# Tuning a nanobody's interface with the acetyltransferase YdaF

The target was the putative ribosomal N-acetyltransferase YdaF from an unclassified Acidobacteriota bacterium, possibly one domain of it: MPAAIAVSGAPITLRPVQPADAPCLLAWRREPSVGRHQPLREMTLSELHAELATLRPSELWRGEGSRFQWLVLAGWKPVGWITLFVVSWEHGLAEIGYALGTEHQGKGWMRPALAQLLRELFTRTSLYRIEARCACGNVASRRLLERLGFREEGVLRGYFRLRGERLDNCLYALLRPDWAAGAFAGPETGRS

The starting binder was this 125-residue nanobody: QVQLVETGGGLVQTGGSLRLSCKASGRTSSLDSLGWFRQAPGKERDFVAKISSSNGATTYADSVKGRFTISRDNASNMVYLLMNNLKPEDTAVYYCAARKVLGRFWGAFDVEFYWGQGTQVTVSS

The site on the target took in a helical stretch around E47 to T54, strand residues including R67, W81, T83, F85 and E95, and loop residues such as Q38, R41 and R56. The nanobody met it mainly with CDR3 and framework residues. Numbering is sequential along each chain, and all mutations are in the binder. Every structure and outcome here was computed, so experiments might tell a different story.

## 1. F105L, G107P, F109Y

With these CDR3 mutations, predicted affinity was lower than for the starting design. Position 105 traded the target's Y159 for P39, Y109 reached target R67, and P107 settled against target Q38, W81 and Y98, with backbone hydrogen bonds to W81 and T83. These gains left the decline without a clear explanation, and the start remained the running best.

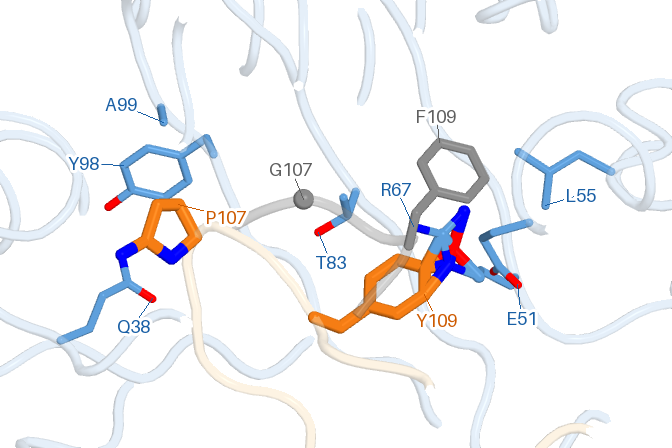
G107P and F109Y near target Q38, R67 and Y98, with old side chains in gray, new ones in orange and target residues in blue. In every panel, a dashed line is a polar contact in that particular model; the text follows the consensus of the predictions, so the two can differ.

## 2. T59N, F105I, E112D

This candidate was predicted to diminish binding sharply, and it could not be placed reliably on the target. T59 in CDR2 and E112 in CDR3 had only grazed the surface, whereas F105 had rested against target Y159. Losing that aromatic pairing may have mattered, though any of the mutations could have been responsible.

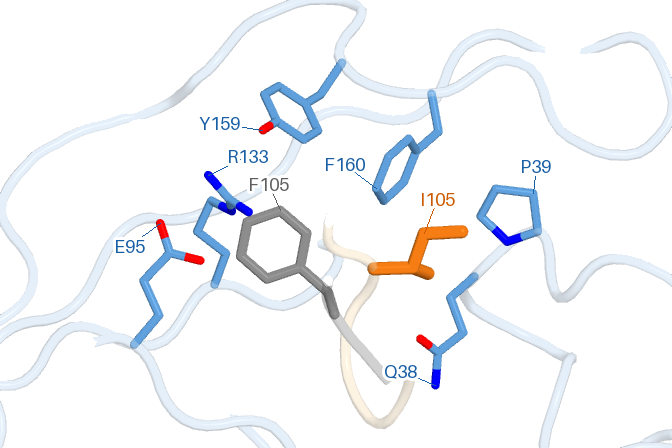
F105I with target P39, Y159 and F160.

## 3. A108L, D110E, F113L

Predicted affinity fell steeply with this CDR3 trio, and the binding mode became uncertain. A108 had made little contact, but D110 had formed a salt bridge with target R29 and a hydrogen bond to the R41 backbone. Glutamate keeps the charge at a longer reach, which may have spoiled that geometry. Leucine also removed the F113 ring that had covered target E47, A50 and E51.

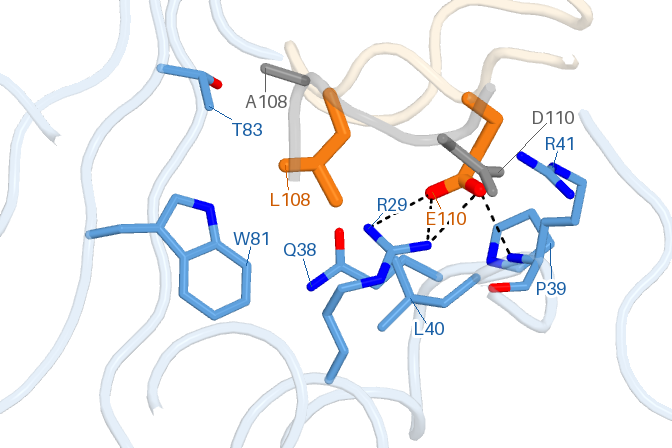
D110E and A108L with target R29, R41 and T83.

## 4. G107A, F109E

This CDR3 pair came out ahead in the prediction and became the running best. G107 had only brushed the strands, while A107 lay against target W81 and Y98 and made backbone hydrogen bonds to Q38 and W81. E109 leaned on target F85, although its charge sat near E51, and F109 had offered little contact to lose.

Alanine may have steadied the loop while adding a small nonpolar surface, but the credit belongs to the pair.

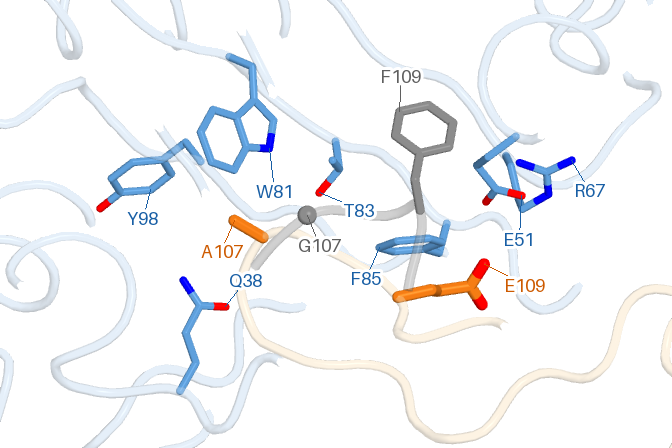
F109E and G107A among target Q38, E51, W81, F85 and Y98.

## 5. R104Y, A107D, F113Y

These CDR3 mutations were predicted to be strongly deleterious, and no dependable complex emerged. R104 had lain along target F85 and formed a salt bridge with E95, which tyrosine cannot do. Aspartate put a charge where A107 had met the target's aromatic W81 and Y98, a potentially costly place to shed water. The effect of adding a hydroxyl to F113, beside target A50 and E51, could not be separated out.

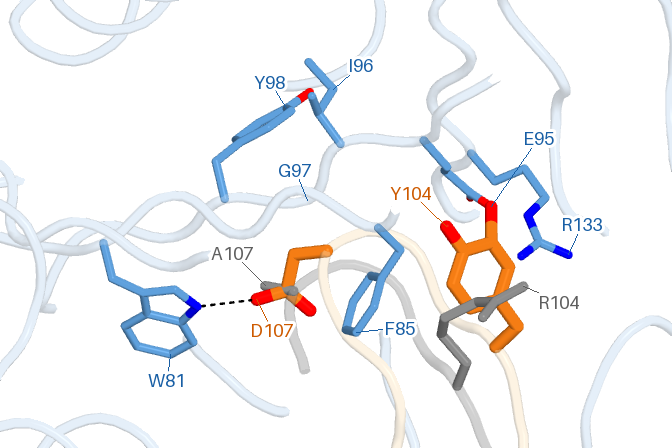
A107D and R104Y with target W81, F85, E95 and Y98.

## 6. T59G, F113R

Here predicted affinity decreased substantially, and the nanobody shifted on the target. Glycine gave up T59's contact with target R56 and its hydrogen bond to E59. R113 lost the ring's hold on target A50 and E51 and brought a positive charge close to R41. Binder F37 and F47 both left target T54, suggesting a disturbance across the helical patch.

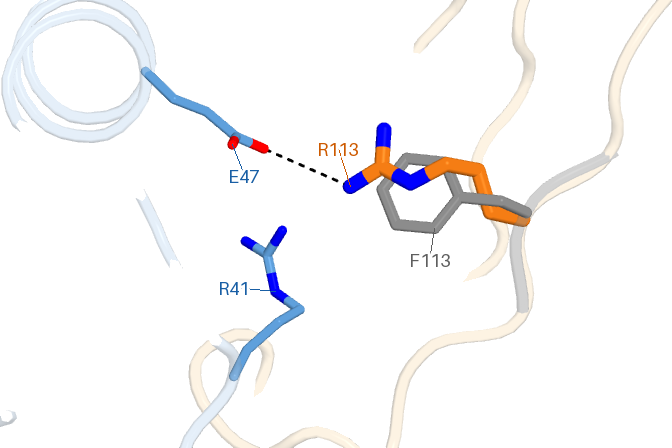
F113R with target R41 and E47.

## 7. T59Y, R104Y, D110M

The prediction put this candidate far behind, with no trustworthy placement. It removed the charges that had paired binder R104 with target E95 and binder D110 with target R29, a plausible source of the damage. Tyrosine also added bulk where T59 had fitted against target R56 and E59.

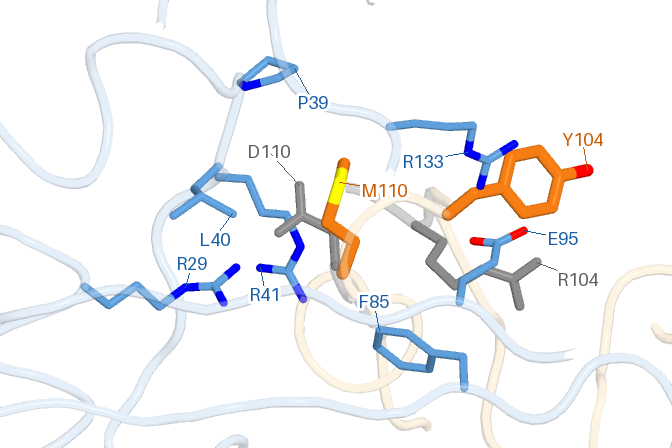
R104Y and D110M with target R29, R41, F85 and E95.

## 8. A107G, A108G

Removing both CDR3 methyl groups was predicted to diminish binding. Position 107 lost its backbone hydrogen bonds to target Q38 and W81 and merely skimmed the strands, while position 108 stayed in light contact. Adjacent glycines probably made the loop more flexible and costlier to order. That was consistent with A107 having helped in candidate 4, without isolating it.

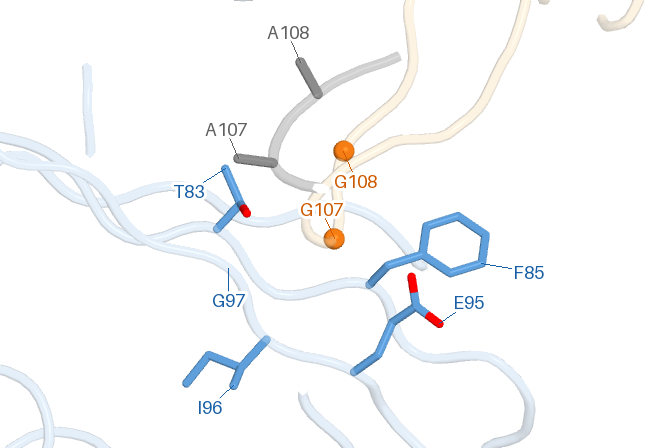
A107G and A108G beside target T83, F85 and E95.

## 9. T59M, F105W

Predicted affinity was lower for this pair. W105 kept contact with target P39 and F160, exchanged L40 for Y159, and hydrogen-bonded to the P39 backbone. M59 touched target T54 and R56 but could not keep threonine's hydrogen bond to E59. Binder W106 also lost its backbone bond to target Q38, so the larger side chains may have cost as much in fit as they added in surface, or more.

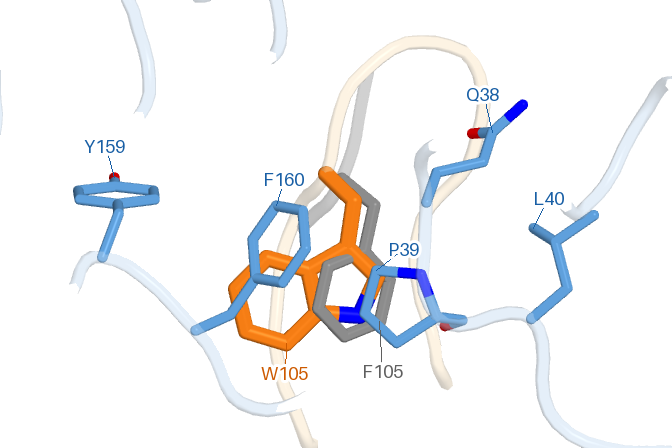
F105W with target P39, L40, Y159 and F160.

## 10. R99E, F113T

These CDR3 mutations brought a large drop in predicted affinity and left the docking unresolved. R99 had formed a salt bridge with target E51. Reversing its charge would turn that attraction into repulsion, even if it suited the nearby target R67. Threonine was also probably too short to replace F113 over target A50 and E51, so both mutations threatened the same helix.

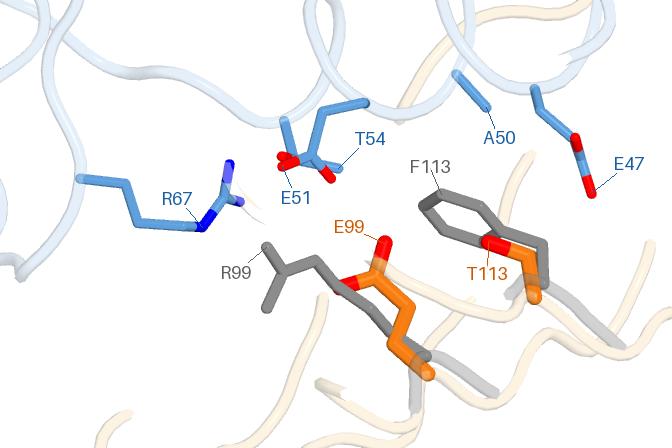
R99E and F113T with target A50, E51 and R67.

## 11. K50L, R104S, D110N

This candidate came out behind in the prediction, in a shifted position. In CDR2, leucine removed K50's like-charge pairing with target R67 but made little contact itself. S104 lost the target's F85 and E95 altogether. N110 kept the hydrogen bond to the target's R41 backbone but not the salt bridge to R29. The lost ion pairs may have outweighed any relief from repulsion.

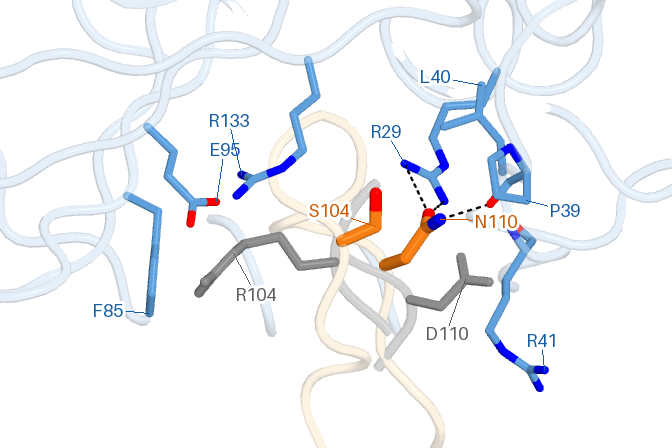
D110N and R104S with target R29, R41, F85 and E95.

## 12. A107D, D110S, V111W

Predicted affinity was much lower with these CDR3 mutations, and the model found no convincing arrangement. Aspartate again replaced the alanine beside target W81 and Y98, and serine removed the charge facing R29. V111 had touched target E51 while its backbone bonded to R41, a setting that tryptophan may have overcrowded.

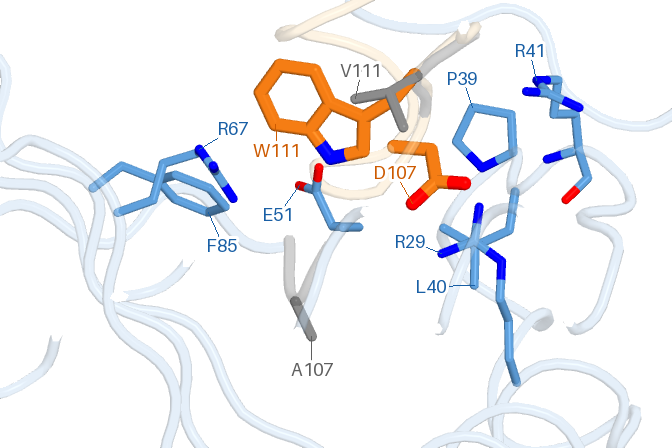
A107D and V111W with target R41, E51 and F85.

## 13. A108F, E112K

This CDR3 pair was predicted to be roughly neutral, so the running best stayed. F108 reached target R29, V34, Q38, L40 and W81, far beyond alanine's light touch, while binder F105 lost L40. Position 112 remained peripheral despite its reversed charge. There was apparently room for a ring at 108, although its extra contacts brought no net gain here.

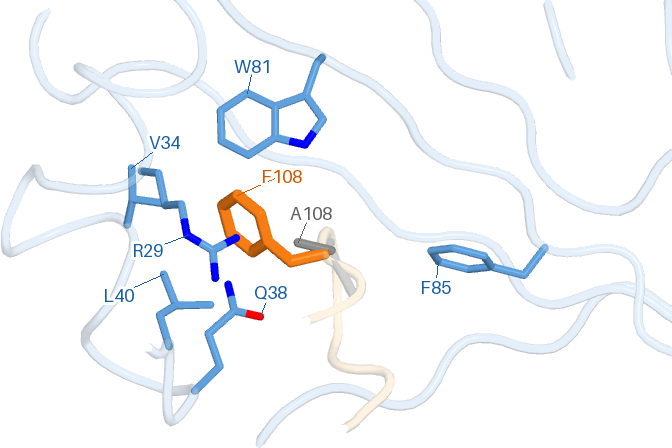
A108F among target R29, V34, Q38, L40 and W81.

## 14. V111L, E112W

Enlarging these CDR3 neighbors was predicted to be severely deleterious, and the complex could not be modelled with confidence. V111 had sat between target R41 and E51, and E112 had only skirted R41 and E47. Leucine may have disturbed the backbone bond to R41, or tryptophan may not have fitted; the contacts did not settle it.

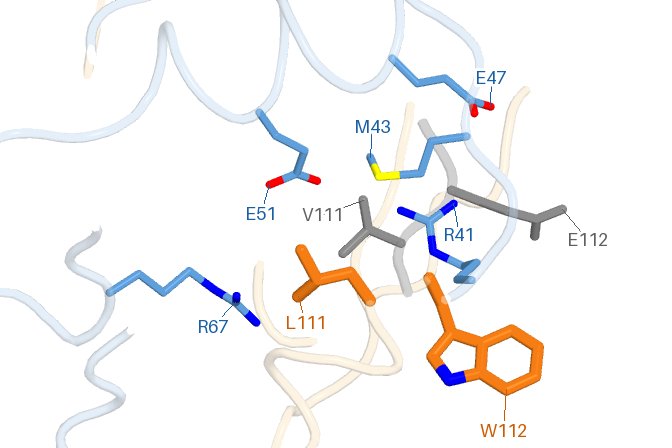
V111L and E112W with target R41, E47 and E51.

## 15. W106G, A108Y, F113Y

Together these CDR3 mutations were predicted to boost binding, and the candidate became the running best. Glycine surrendered W106's broad contact with the target, including Q38, G97, Y98 and R133. Y108 took over part of that area, lying against target W81 and G97 and hydrogen-bonding to W81 and the Y98 backbone. Binder A107 now rested on target T83, E95 and I96.

Removing the tryptophan may have let the loop reseat around the tyrosine. On the helix, Y113 kept an aromatic ring over target A50 and E51, reached E47 and added a hydrogen bond to E51. F113Y had also been in candidate 5, so its effect could be judged only as part of a combination.

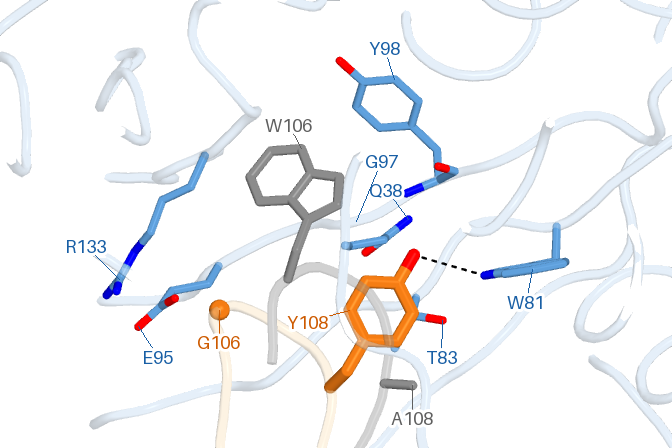
W106G and A108Y with target Q38, W81, G97 and Y98.

## 16. G106L, A107T, V111K

Predicted affinity decreased drastically, with no reliable pose for this set of CDR3 mutations. Leucine and threonine added bulk where G106 and A107 had lain beside target E95, possibly crowding the reseated loop. Lysine replaced the compact V111 with a long, charged side chain that might have suited target E51 but repelled R41.

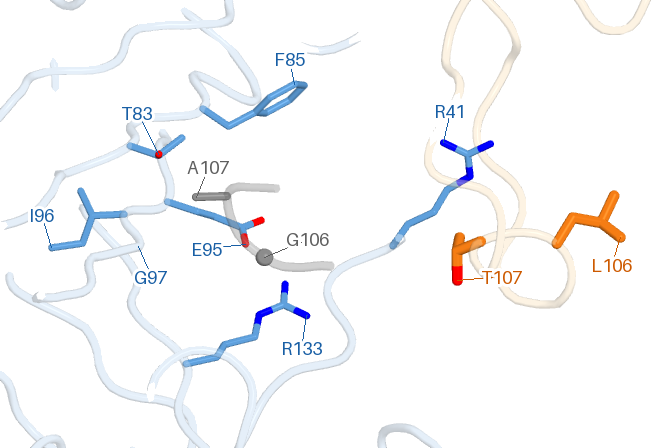
A107T and G106L with target T83, F85, E95 and I96.

## 17. K50R, E112D

Both mutations conserved charge, yet the candidate came out behind in the prediction. R50 gained a hydrogen bond to target T54 but stayed close to the positive R67. D112, unlike the loosely placed glutamate, formed a salt bridge with target R41, while also approaching the negative E47. Repulsion may have offset the new bonds.

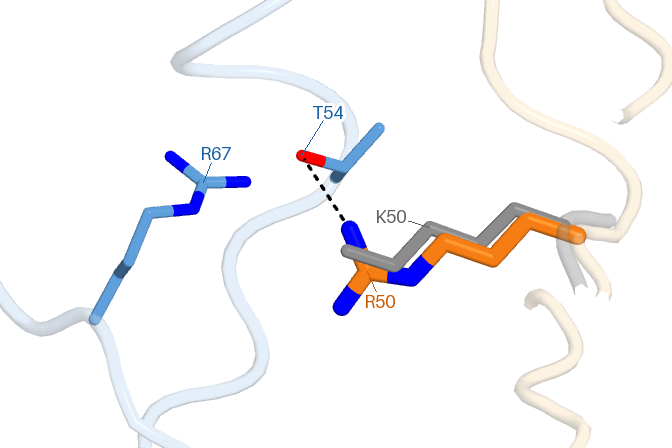
K50R with target T54 and R67.

## The final design and what this target wants

The overall best was candidate 15, which carried W106G, G107A, A108Y, F109E and F113Y. Its predicted affinity was far higher than the start's, and its interface was modelled with confidence: QVQLVETGGGLVQTGGSLRLSCKASGRTSSLDSLGWFRQAPGKERDFVAKISSSNGATTYADSVKGRFTISRDNASNMVYLLMNNLKPEDTAVYYCAARKVLGRFGAYEDVEYYWGQGTQVTVSS

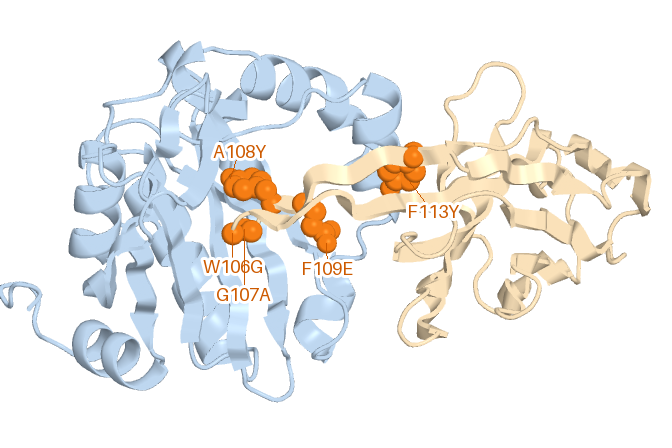
The final complex, with the target in pale blue, the binder in pale orange and side chains that differ from the start as orange spheres.

On the target's strands, the predictions favored a small alanine at binder position 107 and a hydrogen-bonding tyrosine at 108 against target W81, G97 and Y98, combined with glycine at 106. On the helix they favored an aromatic ring at binder 113, with tyrosine able to bond to target E51. Framework F37, F47 and W115 supplied further nonpolar cover over the target's A50 to T54 stretch.

The favored designs also matched the site's mixed charges: binder R99 to target E51, R104 to E95 and, in the final model, E109 to R67. Binder D110 and V111 lay along target R41, with the V111 backbone bonded to it.

The predictions argued against removing those arginines, replacing D110, enlarging V111, putting aspartate at 107 or dropping the ring at 113. Each of these was tried only alongside other mutations, so they are patterns across candidates and not isolated effects.